# Substitutions in a minibinder against a putative pre-16S rRNA nuclease

The target was a putative pre-16S rRNA nuclease from unclassified Acidobacteriota.

Target sequence: MRWLALDVGSRRVGVAVCDADERVASPLRALDYTGPEGLAGAVAALVRTWEADGIVVGVPVTRSGQGRGERRVAGLVAALRRALAIPIETADESGTTRAAEELLVAAGVPRRRWPDLVDGIAARLILERHLKTRLGSLSQR

Starting binder sequence: QSIFEEFLREVYKTRLARRIFFALFGPKGLIELKANKDESFLAMVFEETLEEIEEAEEEEEEEEEEQ

Predicted starting complex, target first:
């Protein structure tokens, strides 16, 4: 399946996409966060452009399960399910922003470039985590 | 000439381009992109990636000219 991954921040939304064989995940340009309905419209356009078969949304999981980020993601998922018939799933995004920053350090990317790049990289890591979970589920028969 | 080889030629033109590519795709990205056979996917990904690299290179040139 071709998946789109979303890393939903308060101002920006990181985006990544994979190929239909789920072998390569690529960061895309971030979207502005425009509330759940506005963002669902922008994501629906990406679904059409990339011919996506499913969406995975990163969740900033907290110990209470009742954090502000978790509620924001729940609102977006509801809006996406109203707008689209394709599968909408969630994945834990713990540590993906820090891992994205570590990649930027390792690559030697100037810090002035980080705001344009970090969200897409974090979304790619969310997508890779999602794809690994799918592969692990298939092999646990 | 494959689209992957054309993409690599653009990425290797500058140090900034190589750094952005490595950050975007990680240490295994080159191997995984080279092995991928979905040319329509690769074409769209490479177009998006090169646009981002070109924007970053233009900003670097503008900063140098302002000195």
């Amino acid at each position: 399946m071709r998946w789109l991954a979303l890393d939903v921040g308060s101002r920006r939304v990181g985006v990544a996409v994979c190929d239909a064989d789920e072998r390569v995940a690529s960061p895309l340009r971030a979207l502005d966060y425009t509330g759940p309905e506005g963002l669902a419209g922008a994501v629906a356009a990406l679904v059409r452009t990339w011919e996506a078969d499913g969406i995975v949304v990163g969740v900033p999981v907290t110990r209470s399960g009742q954090g502000r980020g978790e509620r924001r993601v729940a609102g977006l998922v509801a809006a996406l399910r109203r707008a689209l018939a394709i599968p909408i799933e969630t994945a834990d995004e713990s540590g993906t922003t820090r891992a994205a920053e570590e990649l930027l350090v390792a690559a030697g990317v100037p810090r002035r470039r980080w705001p344009d790049l970090v969200d897409g990289i974090a979304a790619r890591l969310i997508l890779e985590r999602h794809l690994k979970t799918r592969l692990g589920s298939l092999s646990q028969r | 000439q494959s689209i992957f080889e054309e993409f690599l030629r653009e990425v290797y033109k500058t140090r900034l381009a190589r750094r952005i590519f490595f950050a975007l795709f990680g240490p295994k990205g080159l191997i995984e992109l080279k092995a991928n056979k979905d040319e329509s996917f690769l074409a769209m990904v490479f177009e998006e990636t090169l646009e981002e690299i070109e924007e970053a290179e233009e900003e670097e040139e503008e900063e140098e000219e302002e000195q």

All structures were modelled and all effects on binding were predicted from those models, so nothing here was measured.

## Step 1: Leu16→Thr, Phe25→Val, Asp38→Asn

In the starting binder, the first template for substitution, Leu16 touched target Pro110, Phe25 lay against target Ser26 and Pro27, and Asp38 formed a salt bridge with target Arg2. Replacing all three was predicted to diminish binding greatly, so the template was kept. Thr16 still met Pro110, but Val25 only grazed target Arg124, and Asn38 exchanged its salt bridge for a hydrogen bond to target Asp19. Lost aromatic packing and charge pairing may both have contributed.

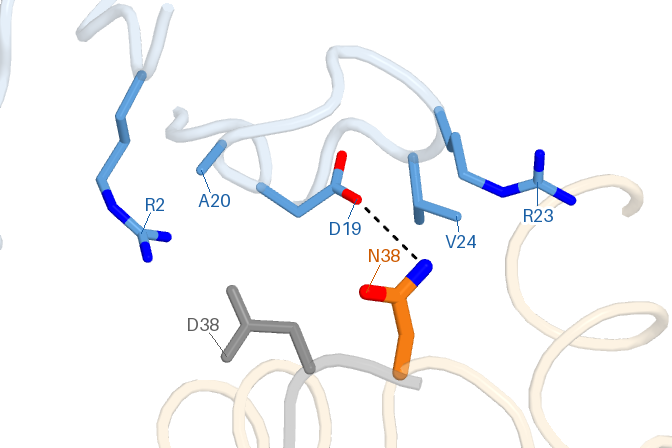
Asp38→Asn near target Arg2 and Asp19, with the old side chain gray, the new one orange and target residues blue. Dashes in these pictures mark polar contacts in a single prediction; some don't hold up in repeat predictions, and the text doesn't count them.

## Step 2: Asn36→Gln, Asp38→Asn, Val45→Asp

In a binder loop, Asn36 hydrogen-bonded to target Asp19 and Asp38 paired with target Arg2, while Val45 in helix 4 touched target Ser26 and Trp50. The substitutions were predicted to destabilize the complex severely and were discarded. No reliable binding pose emerged, although placing aspartate's charge against tryptophan was a plausible cost.

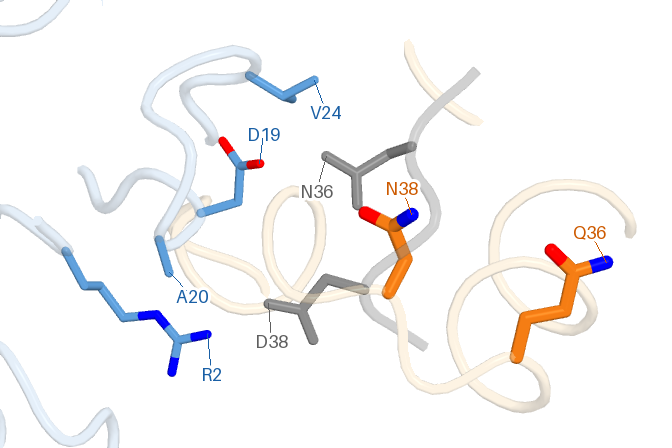
Asn36→Gln and Asp38→Asn, overlaid on the template's pose near target Arg2, Asp19 and Val24.

## Step 3: Arg19→Pro, Phe41→Tyr, Glu48→Ile

Binder Arg19, in helix 2, contacted target Ala107 and Gly108. In helix 4, Phe41 covered target Val17, Cys18, Asp19, Val24 and Trp50, and Glu48 also touched Trp50. Binding was predicted to diminish, and the template stayed. Tyr41 added hydrogen bonds, Ile48 retained Trp50, and Pro19 met target Ala107 and Val109. Helix strain from proline, or the cost of burying a hydroxyl, may have outweighed the new bonds.

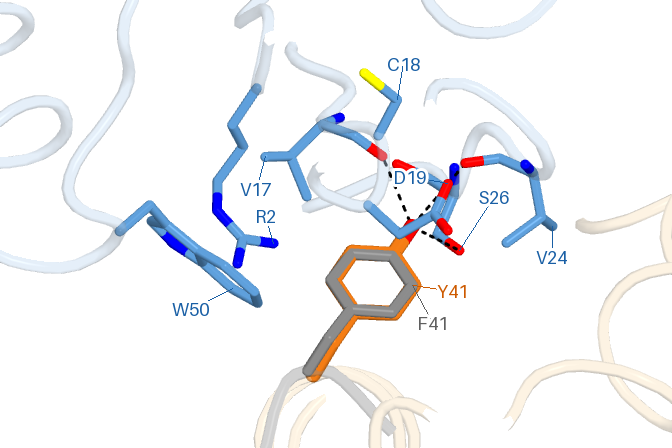
Phe41→Tyr among target Val17, Val24, Ser26 and Trp50.

## Step 4: Arg19→Lys, Phe22→Leu, Glu48→Leu

Binder Arg19 and Phe22 lay along target residues Ala106 to Gly108, and Glu48 rested on target Trp50. This combination was predicted to stabilize the complex and became the template. Lys19 preserved arginine's contacts, Leu22 retained Ala107, and Leu48 met Trp50. Leucine probably suited that aromatic surface better than a carboxylate, although its contribution was not isolated.

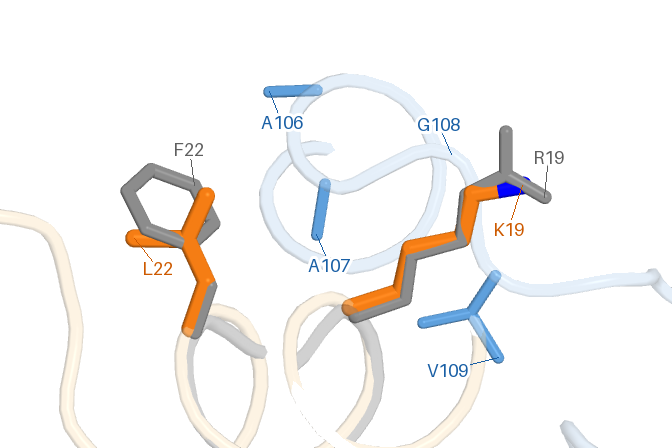
Arg19→Lys and Phe22→Leu beside target Ala106, Ala107 and Gly108.

## Step 5: Phe41→Trp, Glu55→Leu, Glu59→His

Binder Phe41 occupied the patch around target Val17 and Val24, while Glu55 and Glu59, further along helix 4, paired with target Arg29 and Arg113. The changes were predicted to diminish binding and were dropped. Trp41 reached more target residues and His59 hydrogen-bonded to Arg113, but Leu55 scarcely met Arg29. The larger ring apparently could not offset two lost salt bridges.

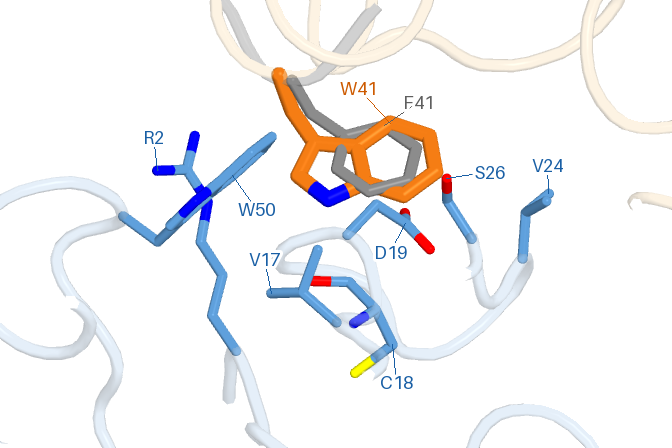
Phe41→Trp among target Arg2, Cys18, Val24 and Trp50.

## Step 6: Ile20→Phe, Ala23→Glu, Asp38→Gln

In binder helix 2, Ile20 touched target Leu117 and Ala23 touched target Leu104; in the loop, Asp38 paired with target Arg2. A large destabilization was predicted, leaving the template unchanged. The variant could not be placed with confidence. Extra bulk and charge against the leucines, or removal of the loop's acid, could have been responsible.

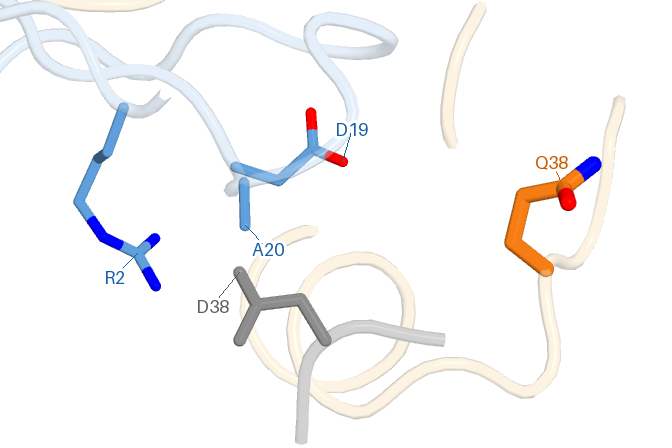
Asp38→Gln, overlaid on the template's pose near target Arg2, Asp19 and Ala20.

## Step 7: Leu16→Val, Ala23→Lys, Glu51→Tyr

Binder Leu16 and Ala23 rested on target Pro110 and Leu104, and Glu51 formed a salt bridge with target Arg29. These substitutions were predicted to diminish binding sharply and were not retained. The model gave no dependable arrangement of the chains. Together with step 6, this suggested that the nonpolar surface facing position 23 disfavored long side chains of either charge.

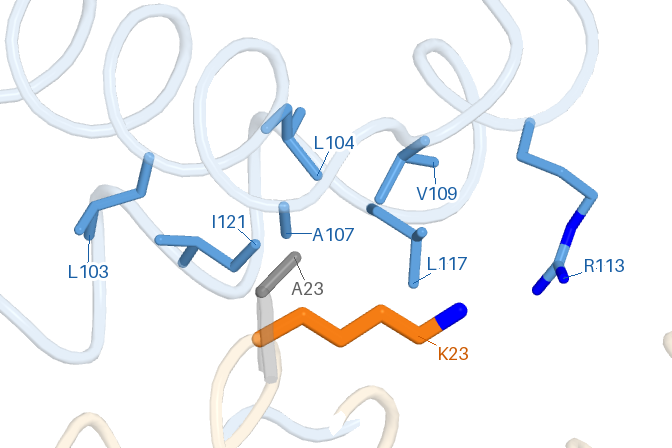
Ala23→Lys with target Leu104, Ala107 and Leu117.

## Step 8: Leu24→Met, Glu54→Arg, Glu66→Gln

Leu24, in binder helix 2, contacted target Pro27 and Ile121 and made a backbone hydrogen bond to target Arg124. Binder Glu54 and Glu66 had no persistent target partners. The variant was predicted to boost binding and became the template. Met24 kept Pro27 and the hydrogen bond but reached target Leu117 in place of Ile121. Flexible methionine may have fitted better, though the two changes in charge could also have mattered.

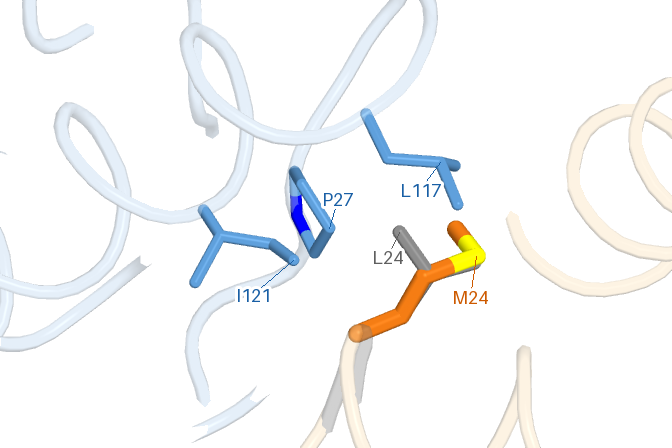
Leu24→Met beside target Pro27, Leu117 and Ile121.

## Step 9: Phe25→Glu, Glu32→Gln, Glu55→Arg

Binder Phe25 covered target Ser26 and Pro27, Glu32 in helix 3 touched target Val24 near target Glu128, and Glu55 paired with target Arg29. The set was predicted to destabilize the complex greatly and was rejected. Without a trustworthy pose, the cause remained uncertain, but losing the ring and confronting Arg29 with another arginine were both likely penalties.

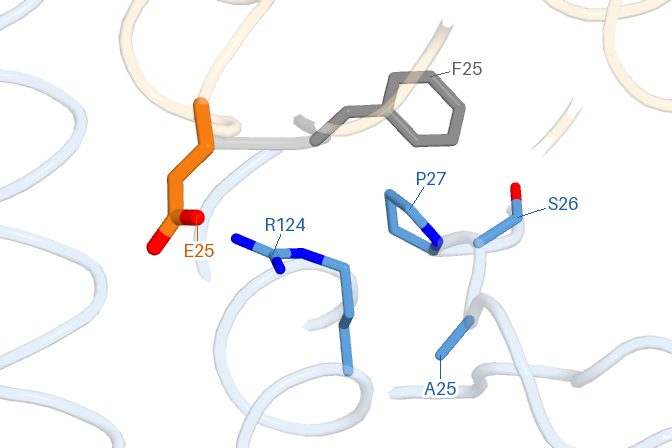
Phe25→Glu, overlaid on the template's pose near target Ser26, Pro27 and Arg124.

## Step 10: Thr14→Ser, Arg15→Pro, Leu48→Glu

Binder Thr14 and Arg15, around the start of helix 2, made no lasting target contact, whereas Leu48 leaned on target Trp50. Predicted binding diminished, so the template stood. Glu48 only brushed target Leu28 and Trp50. This fitted a preference for leucine at position 48, although proline might also have altered helix 2.

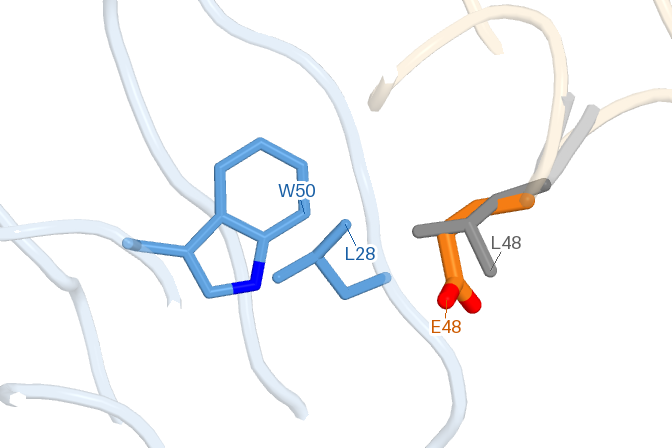
Leu48→Glu near target Leu28 and Trp50.

## Step 11: Glu6→Lys, Glu52→Val, Glu59→Ala

Binder Glu52 and Glu59 formed salt bridges with target Arg29 and Arg113, but both also lay near target Asp116. Glu6, in helix 1, had no regular target contact. Replacing these acids was predicted to stabilize the complex, giving a new template. Val52 and Ala59 made only marginal contacts, while binder Leu48 shifted from target Trp50 to target Leu28 and Arg29, and binder Glu51 paired with Arg29. Reduced repulsion from Asp116 may have outweighed the lost bridges.

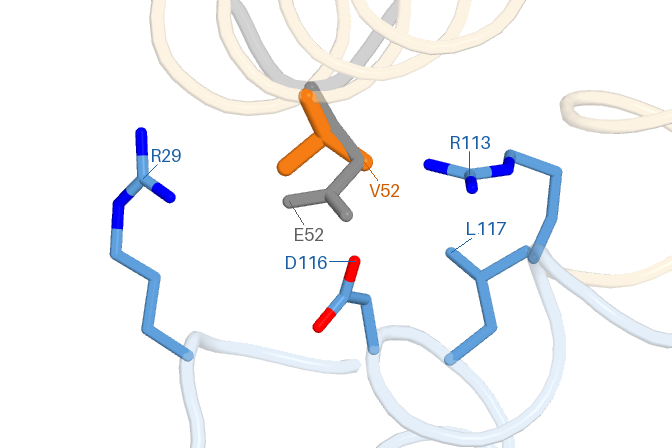
Glu52→Val near target Arg29, Asp116 and Leu117.

## Step 12: Glu51→Val, Glu55→Lys, Glu60→Thr

Binder Glu51 and Glu55 both paired with target Arg29, and Glu60 with target Arg112 and Arg113. Their replacement was predicted to diminish binding greatly and was abandoned. Val51 hardly reached Arg29, Lys55 had no stable partner, and Thr60 made just a hydrogen bond to Arg113. Unlike the acids near target Asp116, this group apparently supplied useful attraction with little repulsion.

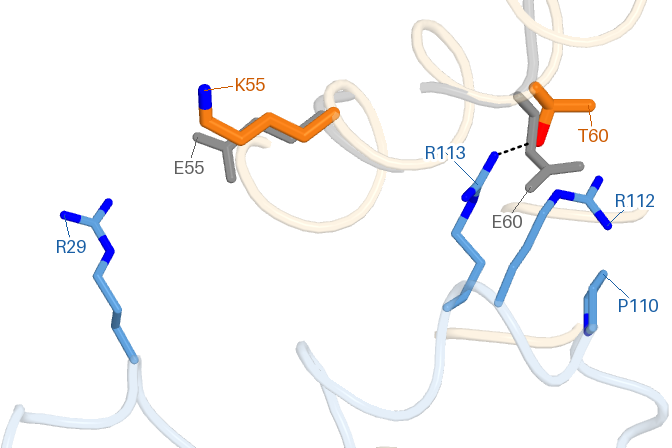
Glu60→Thr and Glu55→Lys with target Arg29, Arg112 and Arg113.

## Step 13: Met24→Leu, Leu48→Glu, Ala59→Glu

Binder Met24 touched target Pro27, Leu48 lay against target Leu28 and Arg29, and Ala59 skimmed target Arg113. Restoring the starting residues was predicted to destabilize the complex, and the template was retained. Leu24 regained target Ile121, while Glu48 and Glu59 formed salt bridges with Arg29 and Arg113. Desolvating these acids and returning Glu59 to the vicinity of target Asp116 may have cost more than the bridges provided.

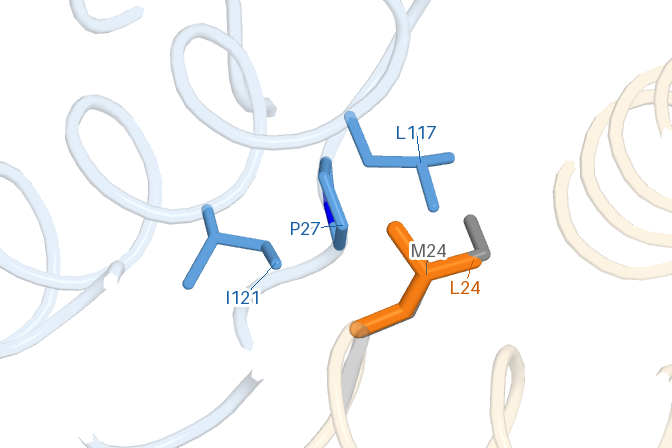
Met24→Leu beside target Pro27, Leu117 and Ile121.

## Step 14: Leu22→Ser, Phe25→Leu, Glu55→Ser

Binder Leu22 contacted target Ala107, Phe25 spanned target Ser26 and Pro27, and Glu55 paired with target Arg29. The smaller residues were predicted to diminish binding steeply and were set aside. Ser22 barely reached Ala107, Leu25 kept only Ser26, and Ser55 lost the salt bridge. Weaker contacts on both helices probably added up.

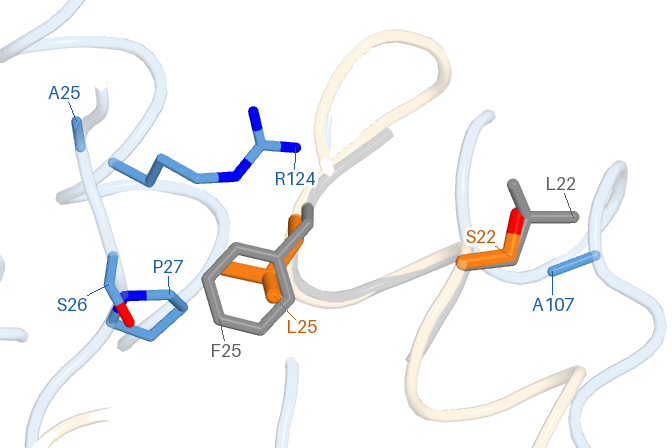
Phe25→Leu and Leu22→Ser with target Ser26, Pro27 and Ala107.

## Step 15: Met24→Gln, Leu50→Met, Ile53→Leu

Binder Met24 sat against target Pro27, while Leu50 and Ile53 in helix 4 lacked consistent target contacts. The substitutions were predicted to destabilize the complex and were not carried forward. Gln24 retained both Pro27 and the backbone hydrogen bond to target Arg124, so its contacts did not explain the result. Greater polarity or altered packing within the binder might have contributed.

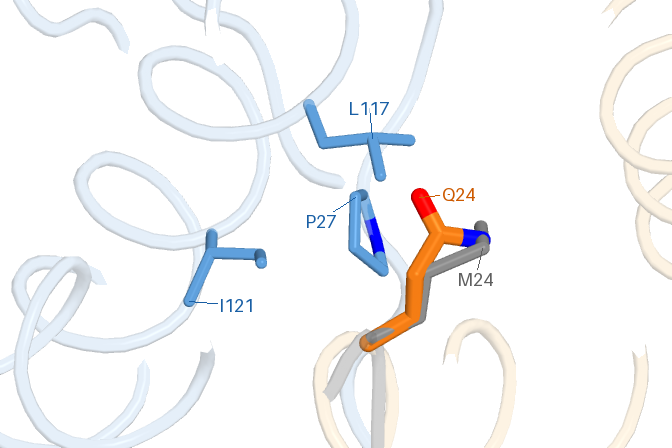
Met24→Gln near target Pro27, Leu117 and Ile121.

## Step 16: Ala23→Phe, Leu48→Gln, Glu60→Gln

Binder Ala23 touched target Leu104, Leu48 met target Leu28 and Arg29, and Glu60 bridged target Arg112 and Arg113. Binding was predicted to diminish greatly, and the template remained. Phe23 met target Leu103 and Ala107 instead, while binder Lys19, Ile20 and Leu22 each lost a contact. Gln48 hydrogen-bonded to the backbone of target Pro27, but Gln60 disengaged. The ring may have wedged helix 2 away, compounding the loss of salt bridges.

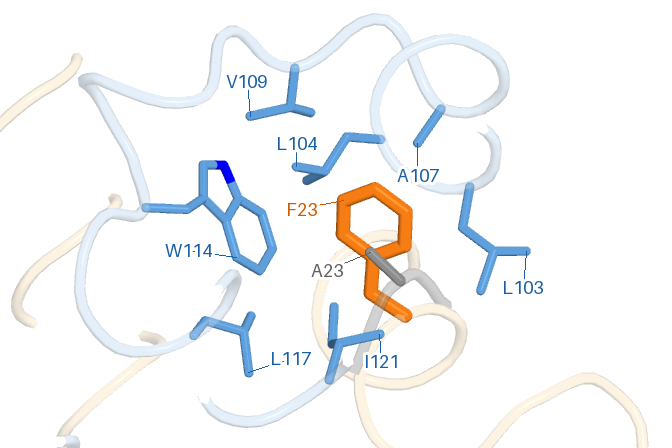
Ala23→Phe among target Leu103, Leu104 and Ala107.

## The final design and the target's preferences

The best design arose in step 11 and was predicted to bind far better than the start. It carried Glu6→Lys, Arg19→Lys, Phe22→Leu, Leu24→Met, Glu48→Leu, Glu52→Val, Glu54→Arg, Glu59→Ala and Glu66→Gln, and its interface was modelled with confidence.

Final binder sequence: QSIFEKFLREVYKTRLARKIFLAMFGPKGLIELKANKDESFLAMVFELTLEVIREAEEAEEEEEEQQ

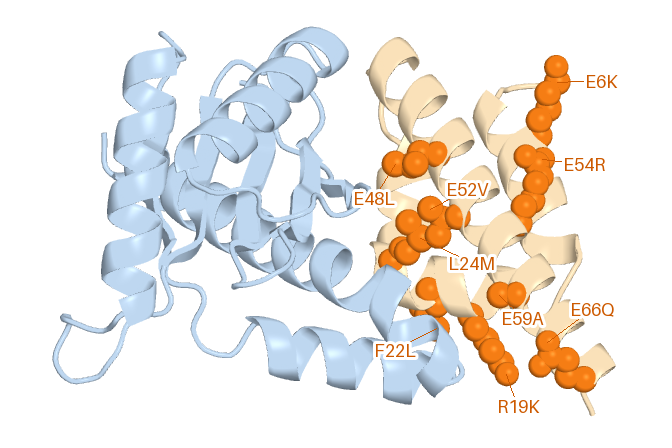
The final complex, with the target pale blue, the binder pale orange and side chains that differ from the start as orange spheres.

Because substitutions always came in groups, preferences at single positions remained inferences. On binder helix 2, the predictions favored nonpolar packing: Leu16, Ile20 and Leu22 against target Pro110, Leu117 and Ala107, a small alanine at position 23 against target Leu104, and Met24 and aromatic Phe25 against target Pro27. In the binder loop, they favored Asn36 beside target Asp19 and an acid at position 38 facing target Arg2.

On helix 4, they favored Phe41 over target Val17 and Val24, Val45 against target Trp50, and Leu48 beside target Leu28. Glutamates suited binder positions 51, 55 and 60, opposite the target's arginines, whereas small neutral residues suited positions 52 and 59, near target Asp116.

The predictions disfavored variants with bulk or charge at binder position 23, no ring at 25, a larger ring at 41, polar residues at 24, 45 or 48, or proline in helix 2. Extra salt bridges and hydrogen bonds did not by themselves ensure better predicted binding.